# Editing a minibinder against arsenate reductase

The starting design is an 85-residue minibinder that lays its single strand between two strands of its target, arsenate reductase (glutaredoxin) from a Marinimicrobia bacterium. All structures and changes in binding described here come from computation, not experiment.

Target sequence: MRILEDLNIDYEVINYLKDPPSIDDLKIISKKLNLRPKQFIRKGEKDFLNNSINCFIDDDTKLFELMNMYPKIIERPIILINEKGCIGRPPENIYKII

Starting design: SEEEEEEEIARLMRELMKGDKITVLFRPEPGDPPPSELEILLAYFEISGMDPETVARVRAMSEADKRRFFLGELRRAKAAQEAAQ

The predicted pose of the binder on its target:
Amino acid sequence: MRILEDLNIDYEVINYLKDPPSIDDLKIISKKLNLRPKQFIRKGEKDFLNNSINCFIDDDTKLFELMNMYPKIIERPIILINEKGCIGRPPENIYKII
Amino acid sequence: SEEEEEEEIARLMRELMKGDKITVLFRPEPGDPPPSELEILLAYFEISGMDPETVARVRAMSEADKRRFFLGELRRAKAAQEAAQ
Repeated sequence: MRILEDLNIDYEVINYLKDPPSIDDLKIISKKLNLRPKQFIRKGEKDFLNNSINCFIDDDTKLFELMNMYPKIIERPIILINEKGCIGRPPENIYKII
Repeated sequence: SEEEEEEEIARLMRELMKGDKITVLFRPEPGDPPPSELEILLAYFEISGMDPETVARVRAMSEADKRRFFLGELRRAKAAQEAAQ
């Protein structure tokens, strides 16, 4: 299925490894998701572990800086619609791991 | 047919989502494609208040079952929009 573009639908797809979100973008994303950055950070990534990012897990400002520096730790996909958003699927398919 | 269902979904989505701005942020990895149009549609309903249990159930459906589910939801949403006029 394809969403057909018309004059009033503004649709874009961002590869966040090529165009990493700025710290300000991440704050906007956090507001639209209604999630703190610790709630959309990938704790299983090498960059998260190797840089001891768990030490800062309750420091939102630091987490935004670290997400900008290490964009691979940002949860994906993020779907933003107007002023709201959600995570588009369960991370890591955790419900299929028994 | 599958193609007819997809065309109707696309038409109803465009009508329902007219004027909306949609941004998808993803990380390109092998085996980790960007979300499909049906996954974007699920996000739209999730944001619009669909209960989390229903979201999880729909996410686990086959593509064919997702299409039929969304045809029903889109038709109901359009009918509800017209009734509120």

Binder residues 22–26 pair through their backbone with target E12–I14 on one side and I78–L80 on the other. The following loop reaches target R76 and R89, while helix 2 covers target I79, I81 and C86. Each variant is built on the best design so far, the incumbent, and compared with it. Residues belong to the binder unless marked as the target's.

## D20K/K21P/T23I/D32E

Problem: What does D20K/K21P/T23I/D32E do to the strand and its flanking loops?

Solution: It is predicted to destabilize the complex greatly, and no reliable binding arrangement emerges. In the incumbent, D20 and K21 hydrogen-bond to target N82, T23 lies against target I14 and L80, and D32 pairs with target R76 and R89. Proline lacks a backbone NH and might disrupt the pairing with target N82, but no edit is tested alone.

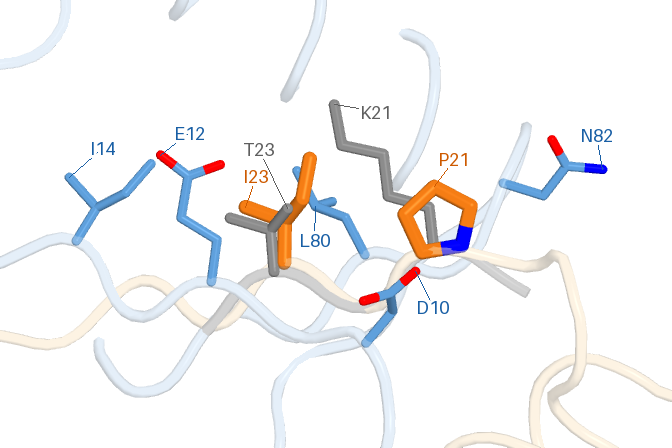
T23I and K21P near target D10, I14, L80 and N82, with old side chains gray, new ones orange and target residues blue. The close-ups each come from a single predicted structure, whose polar contacts are dashed; the discussion ignores those that don't recur across predictions.

## F26Y/E39D

Problem: How does F26Y/E39D fare, adding a hydroxyl in the strand and shortening an acid in helix 2?

Solution: The pair is predicted to stabilize the complex and becomes the incumbent. Y26 keeps the backbone hydrogen bonds to target I14 and Y16 but gives up the side-chain packing of F26. D39 loses the salt bridge to target R89, while L25 gains contact with target I29. These contacts do not readily explain the gain.

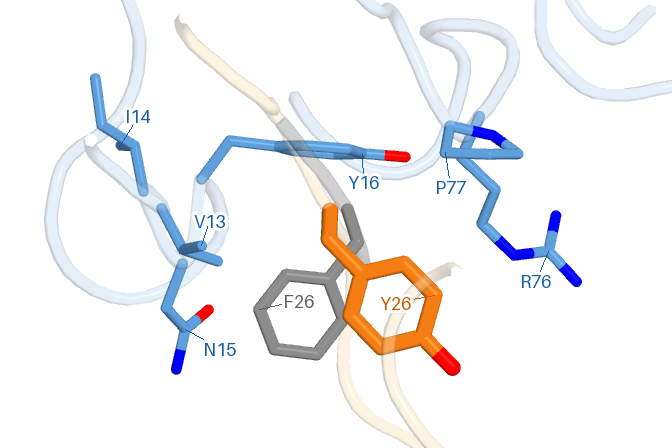
F26Y beside target V13, I14, N15 and Y16.

## Y26M/R27K/I47K

Problem: What follows from Y26M/R27K/I47K, spanning the strand, the next loop and helix 2?

Solution: A large destabilization is predicted, with no dependable model of the complex. Y26 belongs to the paired strand, R27 forms a salt bridge with target E45, and I47 rests on target I81, K84 and G85. Placing a charge against that isoleucine may be costly, though the other edits could contribute.

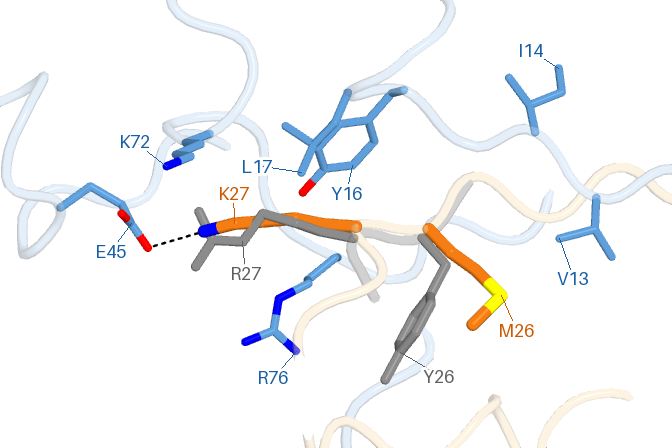
R27K and Y26M among target I14, Y16, L17, E45 and R76.

## R14K/K21L/R59H

Problem: Does R14K/K21L/R59H, which changes basic residues in helix 1, a loop and helix 3, help or hurt?

Solution: The variant is predicted to destabilize the complex. L21 keeps its backbone bonds to target N82 but cannot form the salt bridges that K21 makes with target D10 and E12 in this incumbent. H59 loses a hydrogen bond to the backbone of target G88, and K14 shifts from target L7 to N8. The lost charge pairing is one plausible cause.

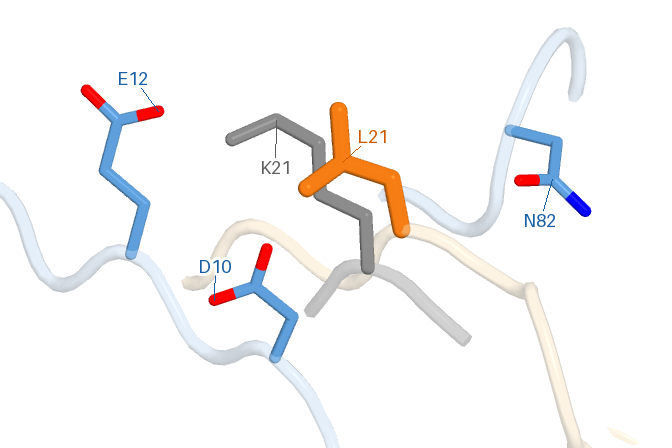
K21L near target D10, E12 and N82.

## D20V/R27Y/E37R/I47V

Problem: Where does D20V/R27Y/E37R/I47V, in the loops and helix 2, leave the design?

Solution: Predicted stability is about unchanged, so the incumbent stays. Y27 trades the salt bridge with target E45 for a hydrogen bond to target R42, and no longer puts positive charge near the target's arginines. V20 and R37 lose their predecessors' hydrogen bonds, while V47 covers the same patch as isoleucine. Gains and losses may cancel.

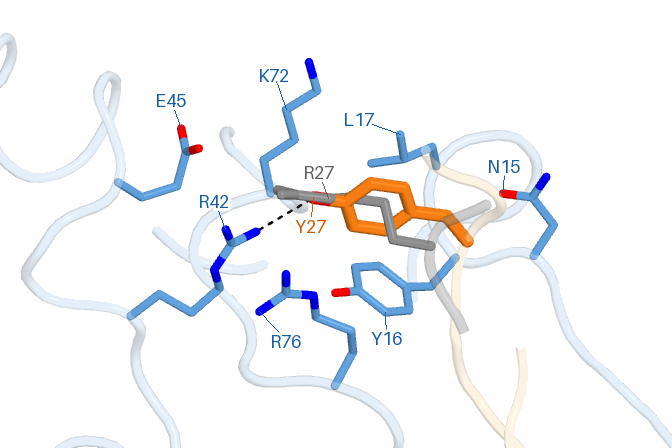
R27Y among target Y16, L17, R42 and E45.

## I22V/Y26S/R27P/R59A

Problem: What happens when I22V/Y26S/R27P/R59A shrinks side chains from the strand to helix 3?

Solution: The complex is predicted to be about as stable as before. V22 preserves the contacts of I22, and P27 still touches target Y16, L17 and R76. S26 keeps its backbone bond to target I14 but not Y16, and A59 drops the bond to target G88. Neither arginine appears essential here.

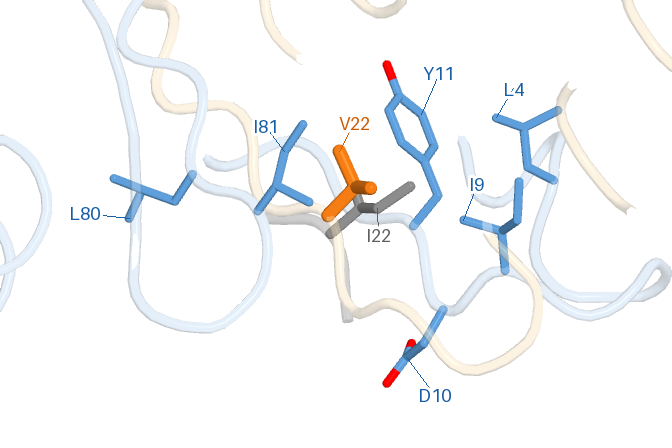
I22V beside target I9, Y11 and I81.

## I22V/R27Y/E37R

Problem: How do these edits behave when regrouped as I22V/R27Y/E37R?

Solution: The prediction shows no real change in stability. V22 still packs against target I9, Y11 and I81, and Y27 again hydrogen-bonds to target R42. R37 lets go of the target's N-terminal stretch, while E29 gains a salt bridge to target R42.

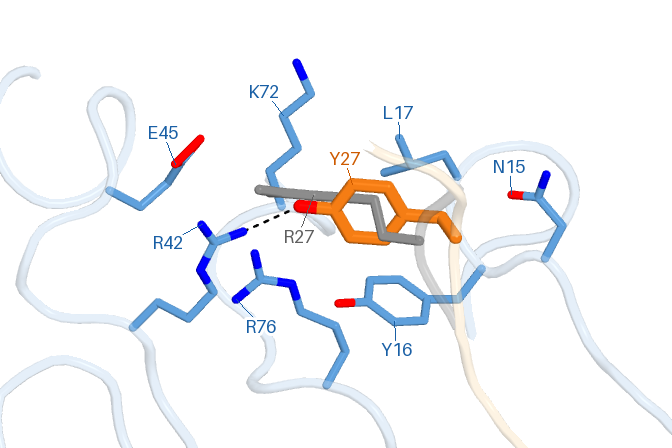
R27Y near target Y16, L17, R42 and R76.

## K21G/I47F

Problem: What comes of K21G/I47F, removing a loop side chain and enlarging one in helix 2?

Solution: Together they are predicted to destabilize the complex severely, leaving its geometry uncertain. Glycine cannot form the salt bridges of K21 to target D10 and E12, and may loosen the entry to the strand. Phenylalanine may also fit poorly where I47 meets target I81 and G85.

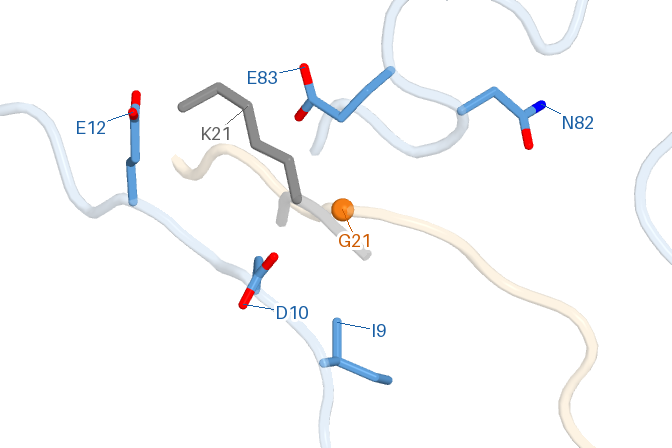
K21G near target D10, E12 and N82.

## K21N/A43E

Problem: What is the effect of K21N/A43E, a neutral amide before the strand and an acid in helix 2?

Solution: Heavy destabilization is predicted, and the binder finds no convincing placement. Asparagine removes the charge facing target D10 and E12. A43 sits against target I79, a nonpolar surface where a larger, charged side chain would probably be unwelcome. Either edit could be responsible.

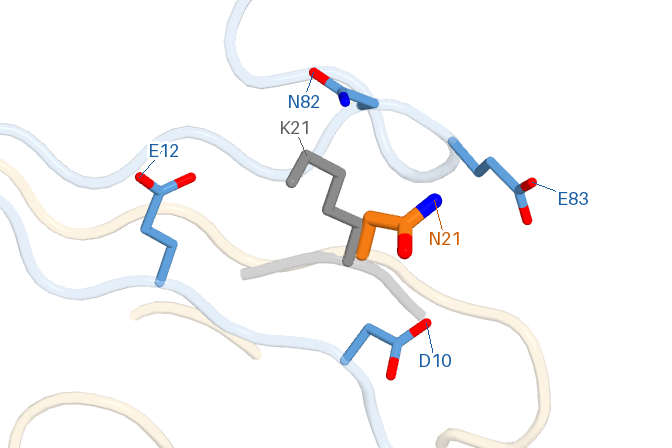
K21N near target D10, E12 and N82.

## T23S/Y44L

Problem: How does the complex respond to smaller side chains in the strand and helix 2, T23S/Y44L?

Solution: This pair is predicted to destabilize it sharply. S23 gains a hydrogen bond to target E12 but leaves target I14, and nearby L25 loses its packing against target I29 and I78. L44 still touches target I81. Thinner nonpolar coverage along the strand may be part of the cost.

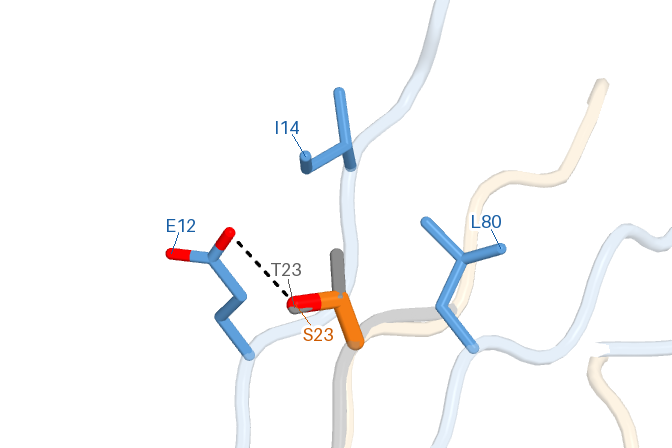
T23S among target E12, I14 and L80.

## D20N/T23W/R27I/I47M

Problem: What does D20N/T23W/R27I/I47M do along the strand, its loops and helix 2?

Solution: The predicted result is a much less stable complex. N20 loses the backbone bond to target D10, and I27 keeps its packing but lacks the salt bridge to target E45. Yet W23 adds contact with target E12, and M47 reaches target C86. The contacts alone do not account for so large a drop.

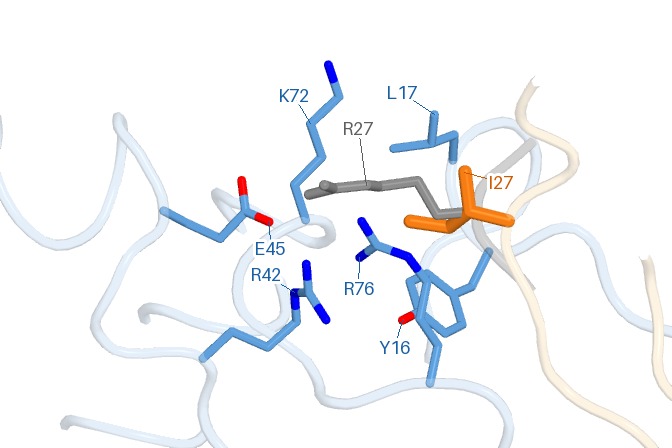
R27I near target Y16, L17, E45 and R76.

## R27E/D39E/Y44H/E46H

Problem: How does R27E/D39E/Y44H/E46H fare, reversing a loop charge and resurfacing helix 2?

Solution: It is predicted to destabilize the complex substantially. E27 gains a salt bridge to target R76 but abandons target Y16, L17 and K72. Neither E39 nor H46 makes lasting contact, though H44 remains on target I81. The new charge pair apparently cannot offset the losses.

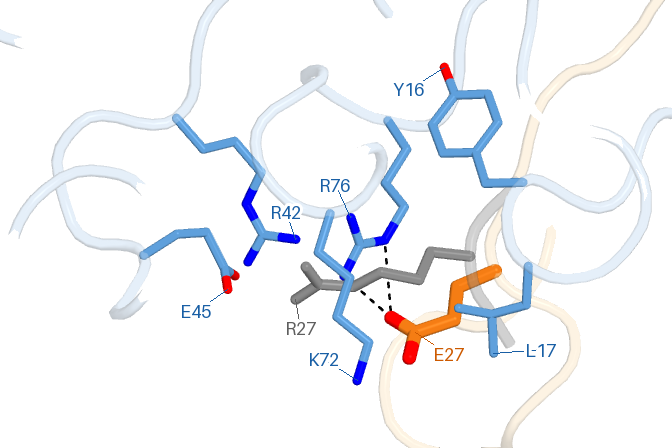
R27E among target Y16, L17, K72 and R76.

## D20L/D32E/P35I/E46Q

Problem: What follows from D20L/D32E/P35I/E46Q, in the loops and helix 2?

Solution: The variant is predicted to stabilize the complex and takes over as incumbent. L20 exchanges hydrogen bonds to target D10 and N82 for nonpolar packing on target I81. The longer E32 reaches target R76, which D32 no longer held. I35 adds contact with target L4, and Q46 hydrogen-bonds to target Y95. P33, P34 and D39 also engage target R89. The credit belongs to the combination.

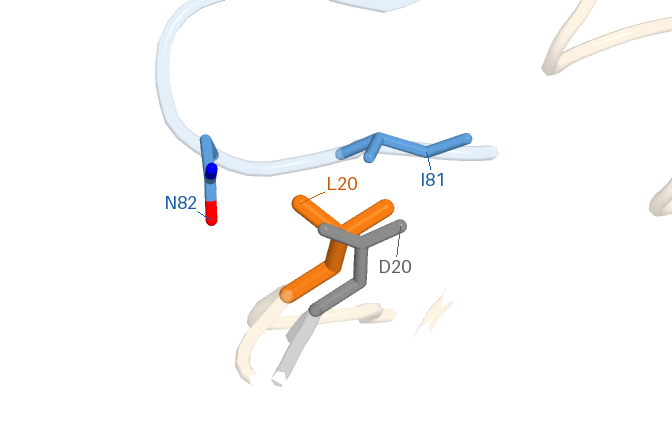
D20L beside target I81 and N82.

## L25K/E37R

Problem: What happens when L25K/E37R adds positive charge to the strand and helix 2?

Solution: A less stable complex is predicted. K25 keeps the backbone pairing with target I78 but no longer packs against it, lying instead by target I14 and I29. These nonpolar neighbours probably suit a charge poorly. R37 gains a salt bridge to target D6, while Q46 loses its bond to target Y95.

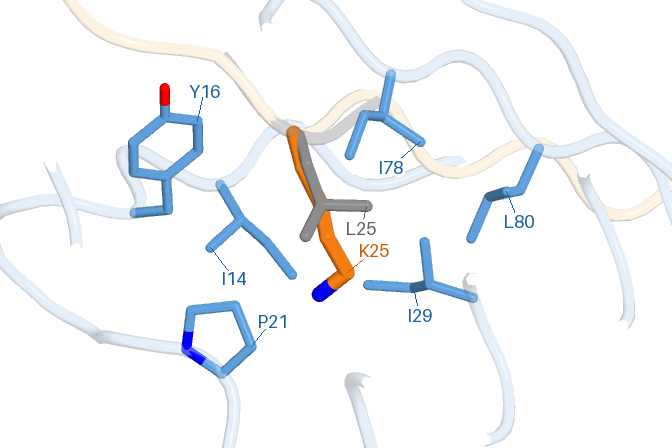
L25K among target I14, I29, I78 and L80.

## I9V/I22V/R59A

Problem: Does trimming helix 1, the strand and helix 3 with I9V/I22V/R59A matter?

Solution: It is predicted neither to stabilize nor to destabilize the complex appreciably. Position 9 has no persistent target contact either way, and V22 stays on target Y11 and I81. A59 loses the bond to target G88 and only grazes target P90, again suggesting that this arginine is dispensable.

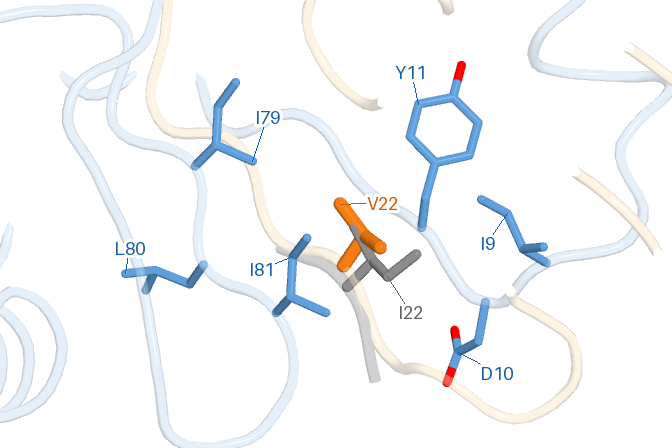
I22V beside target D10, Y11 and I81.

## L25P/E29D

Problem: What does L25P/E29D do, with a proline in the strand and a shorter acid in the next loop?

Solution: Stability is predicted to fall steeply. P25 retains a backbone bond to target I78 and packs on target I78 and L80, though no longer I14. D29 keeps the salt bridge to target R76. The contacts change too little to explain the fall, but proline's rigid ring and missing NH may strain a strand paired on both sides.

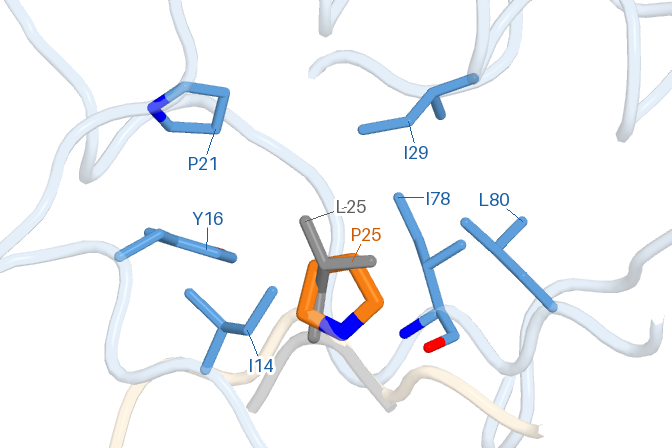
L25P among target I14, I78 and L80.

## T23Y/R27Y/R59A

Problem: How does T23Y/R27Y/R59A fare, with tyrosines in the strand and loop and an alanine in helix 3?

Solution: The edits are predicted to stabilize the complex and are carried into the incumbent. Y23 lies across target E12 and I14 while keeping its backbone bond to target L80. Y27 adds packing on target R76 and a hydrogen bond to target R42, which E29 now pairs with too. A59 touches target P90. R27Y and R59A appeared earlier in neutral variants, hinting at a role for Y23 without isolating it.

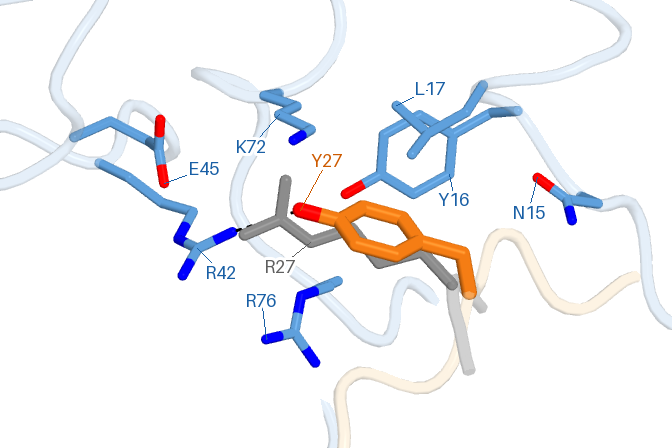
R27Y among target Y16, L17, R42 and R76.

## Y23F/L25F

Problem: What comes of placing phenylalanines in the strand with Y23F/L25F?

Solution: Predicted stability stays about level, and the incumbent remains. F23 makes the same contacts as Y23, so the hydroxyl seems unnecessary. F25 keeps target Y16, I78 and L80 and extends to target I14, P21 and I29. The site seems to have room for a ring, without an evident reward.

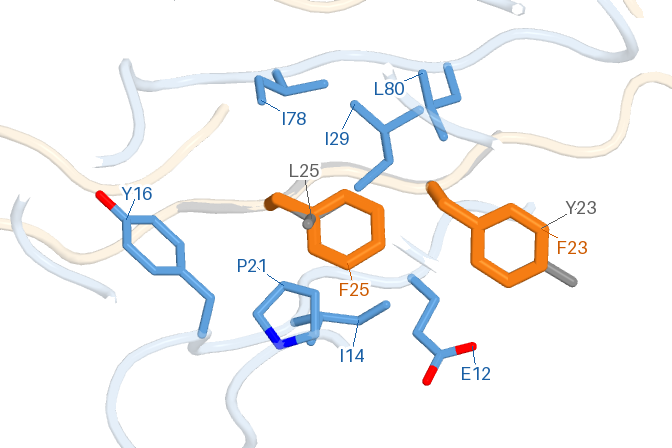
L25F and Y23F near target E12, I14, Y16, I29 and I78.

## The resulting design

The best design combines F26Y/E39D, D20L/D32E/P35I/E46Q and T23Y/R27Y/R59A. Its complex is predicted to be far more stable than the starting one, with a confidently modelled interface.

Final design: SEEEEEEEIARLMRELMKGLKIYVLYYPEPGEPPISELDILLAYFQISGMDPETVARVAAMSEADKRRFFLGELRRAKAAQEAAQ

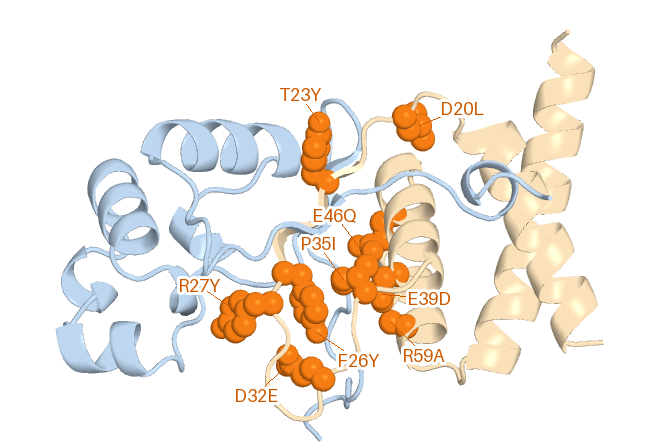
The whole final complex, with the target pale blue, the binder pale orange and side chains that differ from the start as orange spheres.

## What this target wants from a binder

The predictions favor a strand at positions 22–26 paired with target E12–I14 and I78–L80. Position 22 accepts isoleucine or valine, and 25 accepts leucine or phenylalanine. Tyrosine or phenylalanine suits 23, although the tryptophan variant fared badly. The best design has tyrosine at 26, against target R76 and P77.

Before the strand, the models favor leucine at 20 against target I81 and lysine at 21; every variant replacing that lysine lost ground. After it, they favor a neutral tyrosine at 27 on target Y16 and L17, and acids at 29, 32 and 39 facing target R42, R76 and R89. I35 and I40 supply nonpolar packing, and helix 2 does best with a small residue at 43, tyrosine at 44 and isoleucine or valine at 47.

The predictions argue against proline at 21 or 25, charge at the nonpolar positions 25, 43 and 47, and glutamate at 27. Because edits always came in groups, these preferences are inferences from combinations.